Q: What is the target, and what is set against it?

A: The target is the UPF0102 protein ENK29_02220 from Gammaproteobacteria, possibly just one domain of it, and the binder is a nanobody. The structures are computed, and every effect described rests on a model's assessment of the interface, not on measurement.

Target: MERAVPSPSQAAGRKAEDLACDHLRARGLTCLARNFRCRQGEIDLVMKEGDTIVFVEVRARRGTRFGSAEESIDWRKQRKIVATARHFLHIRRLYSCAARFDVITLSGNEDRTRIRWIRDAFTAG

Starting nanobody: EVQLVESGGGLVQTGDSLRLSCAASGSFFSGNVSAWFRQAPGKQRELVARVTSSGTEWYADFAKVRFTISRDTAKQTVYLQMSSLRPEDTAVYYCAVVTEWGSYWGQGTQVTVSS

Predicted structure:
């Protein structure tokens, strides 16, 4: 019935996740899922590097760097990501895989994208 | 600034071959990954193939038998040789150079494979 056109903000967010995914794939990771959701939260990208499952939070940088510790995600959001990651591992039967949590911050446009990739940005504990 | 320009696309028939080229204006970045991606209308862009600065190649499953990535460092050019083309290969093909600190993309070249 309704045909929705994404808002500029929604389109920008989807582009950042697409660019992050493309970057990670070119760097050798495999994409297992995008925008995985459960009751506890959402994970932007779920990737695999070797035998490790990598849960990735994607952040689009907006000019001014207010609150710009790109490595830092507040504690409440970290808990939601961890809970969502545990659910992902359960439903995909990935019980014995190592896992880690990364953050990618992007700026620029599709033609030229700047990326800061923080491996192990936070832990499950 | 570095700009990437793809060429070699066009309209071809099922079974044909095409060679795509990607030339850099200026210098390639040292230590960089060179890659080809493609995007069909309404689909997510997907990695076709990549080659590292050391020459290690990777191919998506759909490309592994039919496509070959290569580069000519003297010409600062990356190629995608495509053979046995099928209608499913119809897409805009993008060249990318991926660094530790970002990615650079061309504007794309259209490949259309008719039955």
């Amino acid at each position: 019935m309704e045909r929705a056109v994404p808002s500029p903000s929604q389109a920008a967010g989807r582009k950042a996740e697409d660019l992050a995914c493309d970057h990670l794939r070119a760097r050798g990771l495999t994409c297992l899922a995008r925008n995985f959701r459960c009751r506890q939260g959402e994970i932007d990208l779920v990737m695999k590097e070797g035998d490790t499952i990598v849960f990735v939070e994607v952040r689009a940088r907006r000019g001014t760097r207010f609150g710009s510790a790109e490595e830092s995600i507040d504690w409440r959001k970290q808990r939601k990501i961890v809970a969502t990651a545990r659910h992902f591992l359960h439903i995909r039967r990935l019980y014995s895989c190592a896992a880690r949590f990364d953050v990618i911050t992007l700026s620029g446009n599709e033609d030229r994208t700047r990326i800061r990739w923080i491996r192990d940005a936070f832990t499950a504990g | 600034e570095v700009q990437l320009v793809e060429s070699g696309g066009g309209l071809v028939q099922t079974g044909d071959s095409l060679r795509l080229s990607c030339a850099a204006s200026g210098s390639f970045f040292s230590g960089n990954v060179s890659a080809w991606f493609r995007q069909a209308p309404g689909k997510q862009r997907e990695l076709v193939a990549r080659v590292t600065s050391s020459g290690t190649e990777w191919y998506a499953d759909f490309a592994k038998v039919r496509f070959t990535i290569s580069r000519d460092t003297a010409k600062q050019t990356v190629y995608l040789q495509m053979s046995s083309l099928r209608p499913e290969d119809t897409a805009v093909y993008y060249c990318a150079v991926v660094t530790e600190w970002g990615s650079y993309w061309g504007q794309g070249t259209q490949v259309t494979v008719s039955s």

Q: Where is the site?

A: It spans a helical stretch of the target including D22, H23, R25, A26 and R27, the nearby R34, and a loop and strand from E110 to I115. The nanobody meets it largely through its framework and CDR3. Numbering is sequential along each chain, not an antibody scheme.

Q: Taking the starting nanobody as the current lead, does its V98Q, W101Y mutant gain or lose affinity?

A: It is predicted to lose a great deal, and the model cannot place it reliably. In CDR3, V98 rests against target H23, A26 and R27, while W101 makes a backbone hydrogen bond with target I115. Glutamine may be too polar for that packing, but either mutation could be responsible.

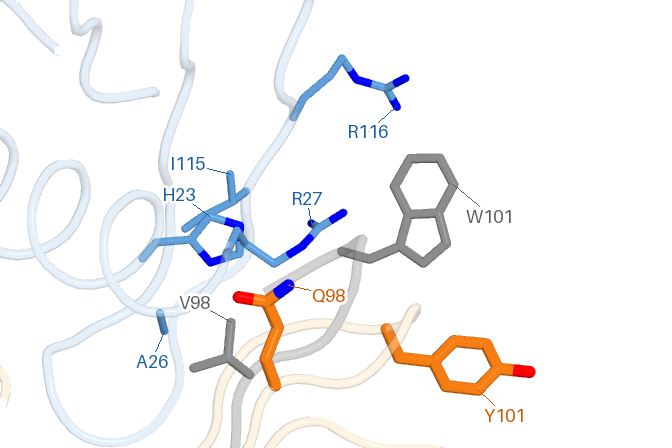
V98Q and W101Y overlaid on the lead's pose near target H23, A26, R27 and I115, with old side chains gray, new ones orange and target residues blue. The close-ups each come from a single predicted structure, whose polar contacts are dashed; a bond that most other predictions lack is treated as absent in the text.

Q: What do R50H and G102R do to affinity?

A: They lower it sharply in the prediction, leaving the pose uncertain. R50 in CDR2 lies against target A26 and hydrogen-bonds to its backbone, which a shorter histidine might not reach. G102 in CDR3 grazes target H23 and T113 to I115, where arginine would add positive charge near target R114. The two effects cannot be separated.

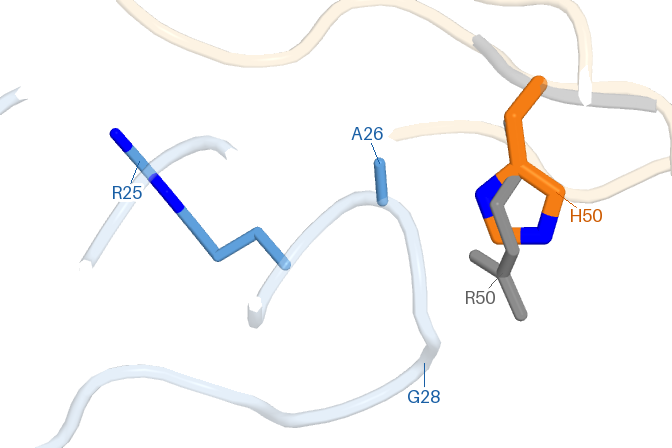
R50H overlaid on the lead's pose beside target R25, A26 and G28.

Q: How does V33A look for binding?

A: Poor: predicted binding deteriorates badly, with no trustworthy pose. V33 in CDR1 only brushes target A26, so the size of the loss is surprising. Its nonpolar bulk may support the interface more than that light contact suggests.

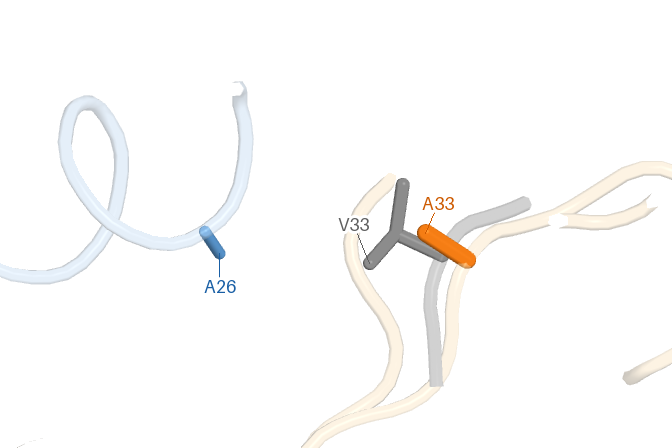
V33A overlaid on the lead's pose beside target A26.

Q: Does R50D strengthen binding?

A: No, modelled binding gets far weaker and the docking becomes unreliable. This mutation comes alone, so position 50 itself matters. Aspartate is short and negative, and probably cannot reproduce arginine's reach to target A26.

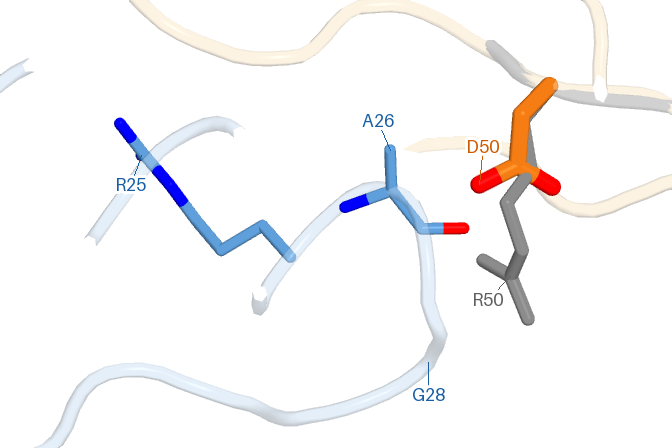
R50D overlaid on the lead's pose near target R25, A26 and G28.

Q: I'm deciding whether to order R50W with S103E. Does it bind better or worse than the current lead?

A: Much worse, by prediction, with no dependable placement. Tryptophan puts a rigid ring where flexible R50 meets target A26. S103 in CDR3 pairs backbone to backbone with target T113, and a larger, charged side chain might disturb that. Either could account for the loss.

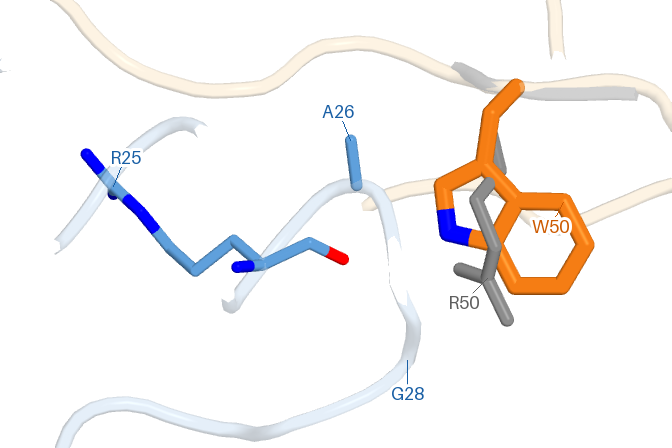
R50W overlaid on the lead's pose next to target R25, A26 and G28.

Q: Is E100F something I'd regret ordering?

A: Probably; expected binding falls steeply and the model finds no convincing arrangement. E100 in CDR3 sits at the fringe of target H23, R27 and I115. Its negative charge may complement R27, though such faint contacts do not establish the cause.

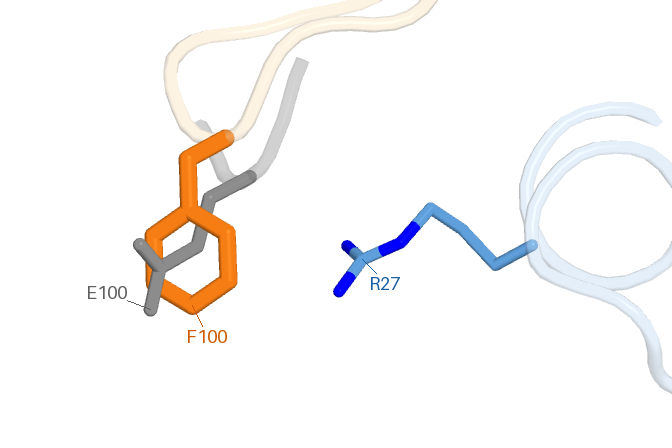
E100F overlaid on the lead's pose near target R27.

Q: Does Y104K gain or lose affinity against the current lead?

A: Neither, as modelled, so the lead stays. Y104 in CDR3 leans on target R112. Lysine keeps that packing and adds a salt bridge to target D111, but also brings its positive charge close to R112. Attraction and repulsion plausibly cancel.

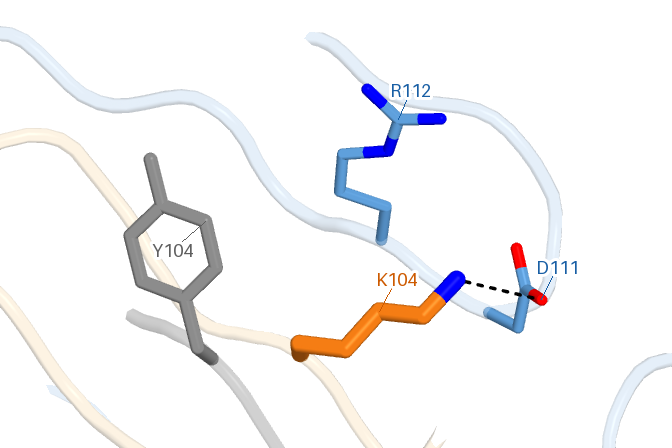
Y104K with target D111 and R112.

Q: What do R50K and S103D do to affinity?

A: They cut predicted affinity heavily, and the pose is in doubt. Lysine keeps the charge of R50 but lacks the broad guanidinium tip, so it may meet target A26 differently. Aspartate adds charge where S103 pairs with target T113. Because both change, this does not show that lysine alone fails.

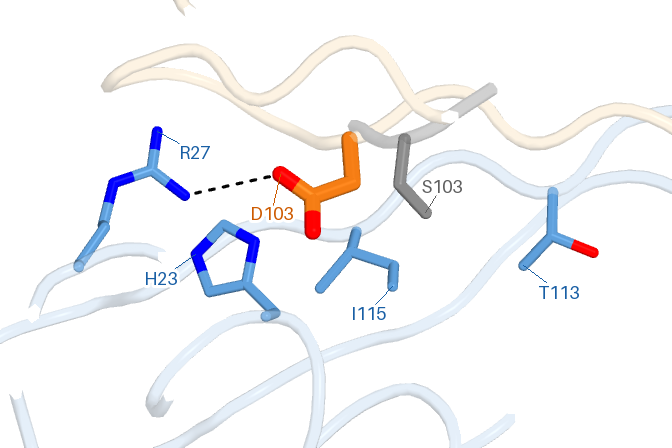
S103D among target H23, R27, T113 and I115.

Q: How do V98H and G102H look for binding?

A: Poor; computed binding is far worse, without a credible pose. One polar ring replaces the compact valine against target H23, A26 and R27, and another replaces glycine beside target T113 to I115. Crowding is possible at either position.

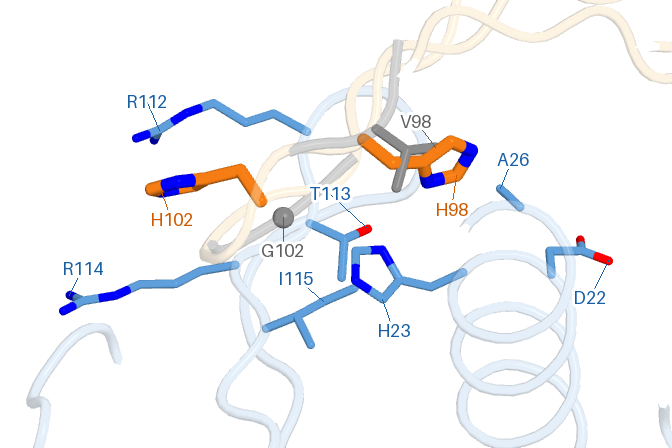
V98H and G102H near target D22, H23, A26 and R112 to I115.

Q: Does V33I strengthen binding?

A: Yes, it strengthens predicted binding, and this mutant becomes the current lead. Where valine just brushes target A26, isoleucine rests against target R27. Its extra carbon likely reaches the nonpolar stem of that arginine, which fits the loss seen with the smaller alanine.

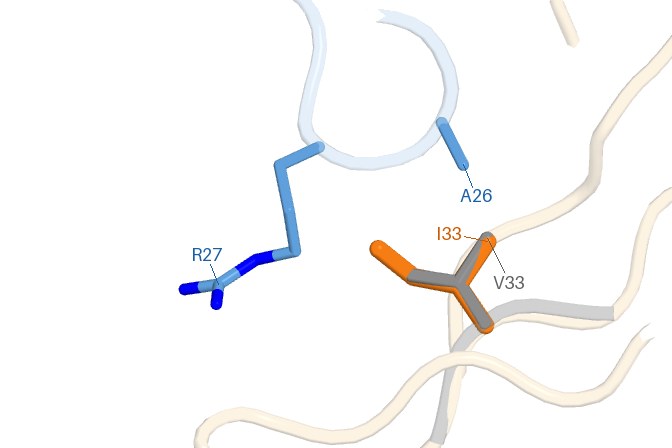
V33I with target A26 and R27.

Q: If I order I33N, should I expect better or worse binding than from this lead?

A: Far worse, according to the model, which can no longer settle on a pose. Asparagine puts a polar amide where I33 packs against target R27. Together with alanine and valine, this suggests the position needs nonpolar bulk, so I33 stays.

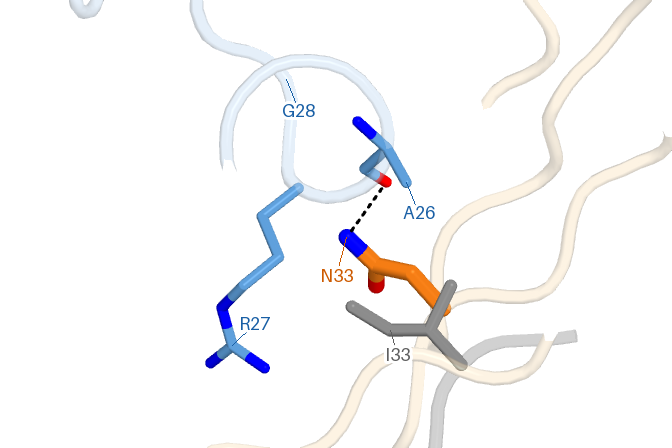
I33N near target A26, R27 and G28.

Q: Would I regret ordering W101E with S103Y?

A: Probably; predicted binding is much poorer and the placement unreliable. These binder positions make backbone hydrogen bonds with target I115 and T113, respectively. Such bonds need no particular side chain, but losing one large ring and adding another could shift the backbone out of alignment. Neither mutation can be singled out.

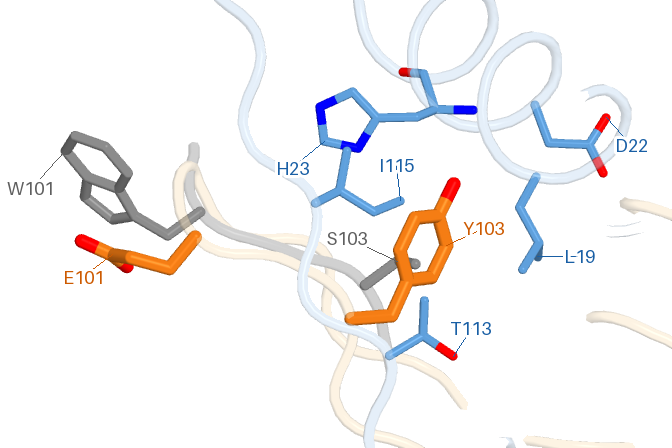
S103Y and W101E near target L19, D22, H23, T113 and I115.

Q: Does N32G gain or lose affinity?

A: Neither, in the prediction, and it is not kept. This CDR1 position has no lasting contact with the target as either asparagine or glycine, consistent with the lack of effect.

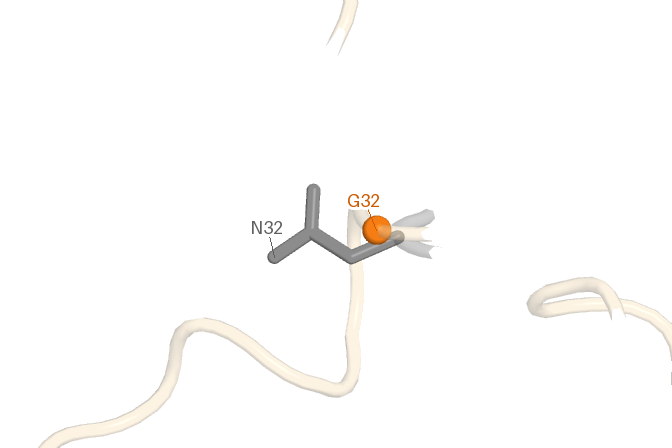
N32G, with no target residue close enough to be drawn.

Q: What does Y104F do to affinity?

A: Nothing meaningful; modelled affinity holds steady and the lead keeps tyrosine. Phenylalanine lies against target R112 just as tyrosine does, so the hydroxyl seems dispensable. Binder T99 also picks up a backbone hydrogen bond to target R27, with no net benefit.

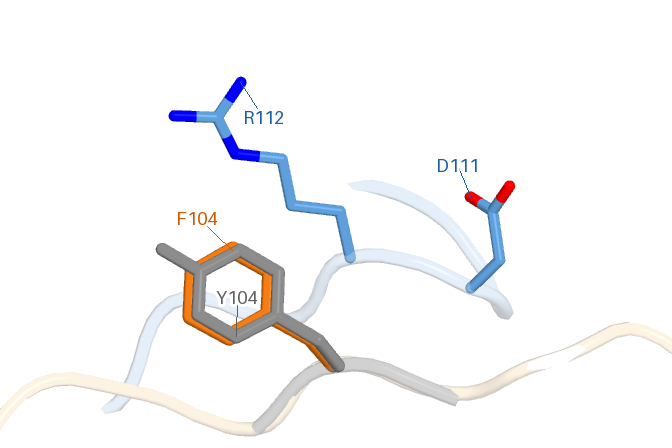
Y104F with target D111 and R112.

Q: How do S54A and T99N look for binding?

A: Promising: predicted binding improves, and both pass into the current lead. Position 54 in CDR2 makes no stable target contact before or after, and position 99 in CDR3 only skims target H23 and R27 either way. These contacts do not explain the gain, and neither mutation can take the credit alone.

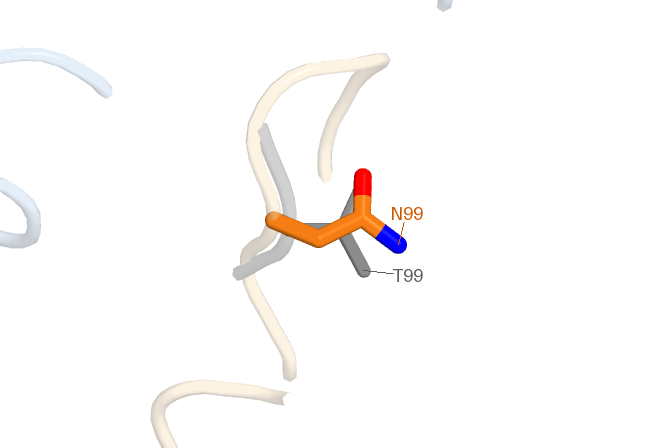
T99N, with no target residue near enough to be drawn.

Q: Do R50V and S103F strengthen binding?

A: No, computed binding is drastically weaker, with no pose to rely on. Valine lacks the reach of R50 toward target A26, and phenylalanine may crowd the pairing of position 103 with target T113. Both are plausible causes.

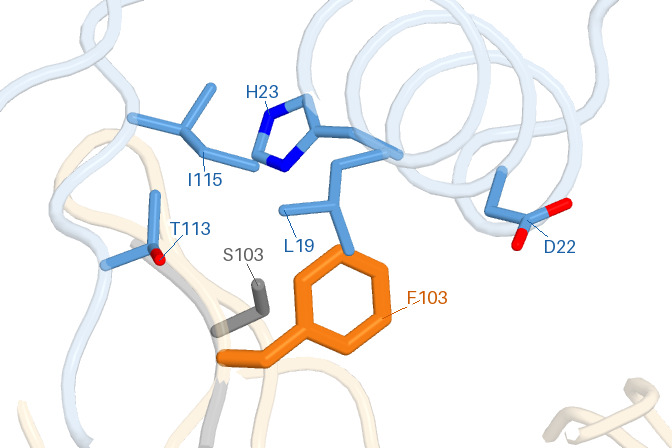
S103F near target L19, D22, H23, T113 and I115.

Q: I'm considering W101S with S103N. Does it bind better or worse than the current lead?

A: Worse by a wide predicted margin, and the model is unsure where it sits. Both new residues are small and polar, so added bulk is not the only way to upset this segment. Losing the tryptophan or the serine may loosen the backbone pairing with target I115 and T113.

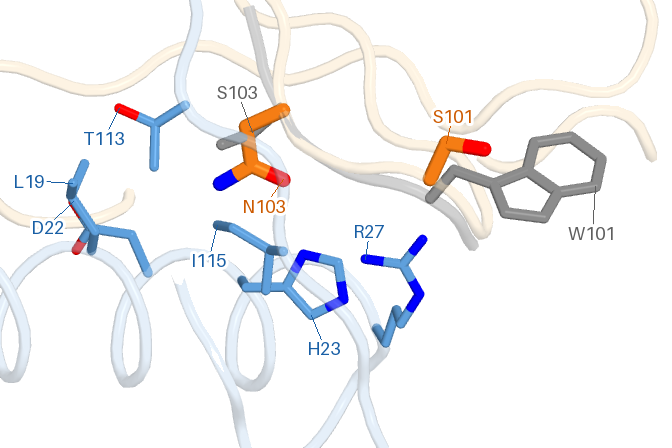
S103N and W101S near target L19, D22, H23, R27, T113 and I115.

Q: Is G102M something I'd regret ordering?

A: No, it improves predicted binding and becomes the current lead. Glycine makes only glancing contact, whereas methionine lies along target R112, T113 and R114. A flexible, uncharged chain plausibly suits that surface, though the earlier arginine and histidine came with other mutations and give no clean comparison. The gain comes despite binder R50 losing its hydrogen bond to target A26, and V98 its packing with target H23, so neither contact appears essential.

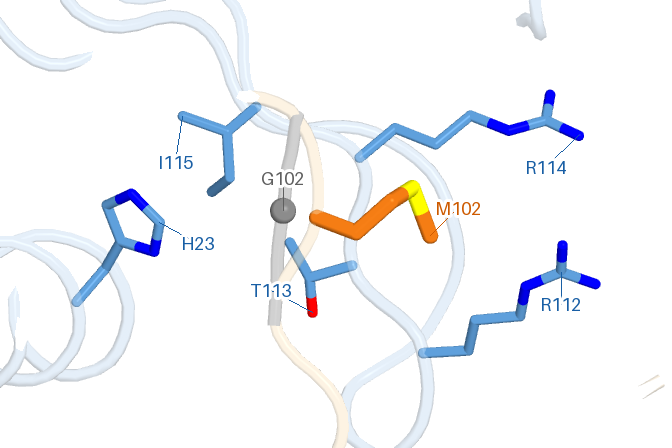
G102M with target H23 and R112 to I115.

Q: Which design is best overall?

A: That mutant, which carries V33I, S54A, T99N and G102M. It is predicted to bind far better than the starting nanobody, with a confidently modelled interface.

Final nanobody: EVQLVESGGGLVQTGDSLRLSCAASGSFFSGNISAWFRQAPGKQRELVARVTSAGTEWYADFAKVRFTISRDTAKQTVYLQMSSLRPEDTAVYYCAVVNEWMSYWGQGTQVTVSS

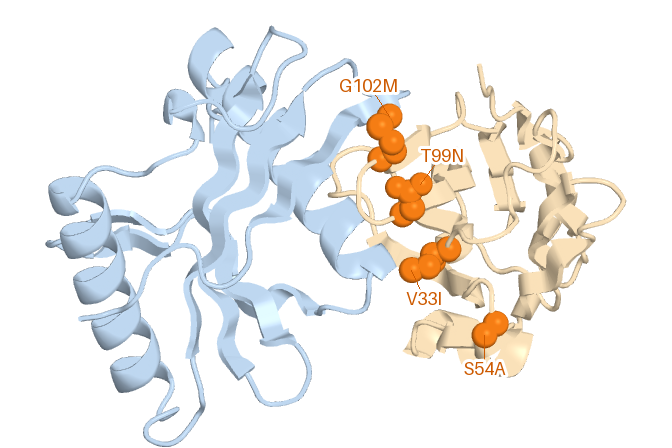
The whole final complex, with the target pale blue, the binder pale orange and side chains that differ from the start as orange spheres.

Q: So what does this target want from a binder?

A: The predictions favor nonpolar packing around a CDR3 that pairs with the target's backbone. Binder W101, S103 and W105 hydrogen-bond backbone to backbone with target I115, T113 and D111. Methionine at 102 covers target R112 to R114, while isoleucine at 33 and valine at 98 meet target R27, to which binder N99 makes a backbone hydrogen bond. R50, V98 and F37 rest against target A26.

The framework adds contacts that no mutant tests: R45 forms a salt bridge with target D22, F37 and W105 also lie against D22, L47 meets target R25, and Q44 hydrogen-bonds to target R34.

The predictions also favor keeping A54 and N99 together, and leave some freedom at binder positions 32 and 104. They argue against a small or polar side chain at 33, aspartate at 50 and phenylalanine in place of E100. V98, W101 and S103 are safest left alone, as is R50, although the evidence for the first three comes only from paired mutations.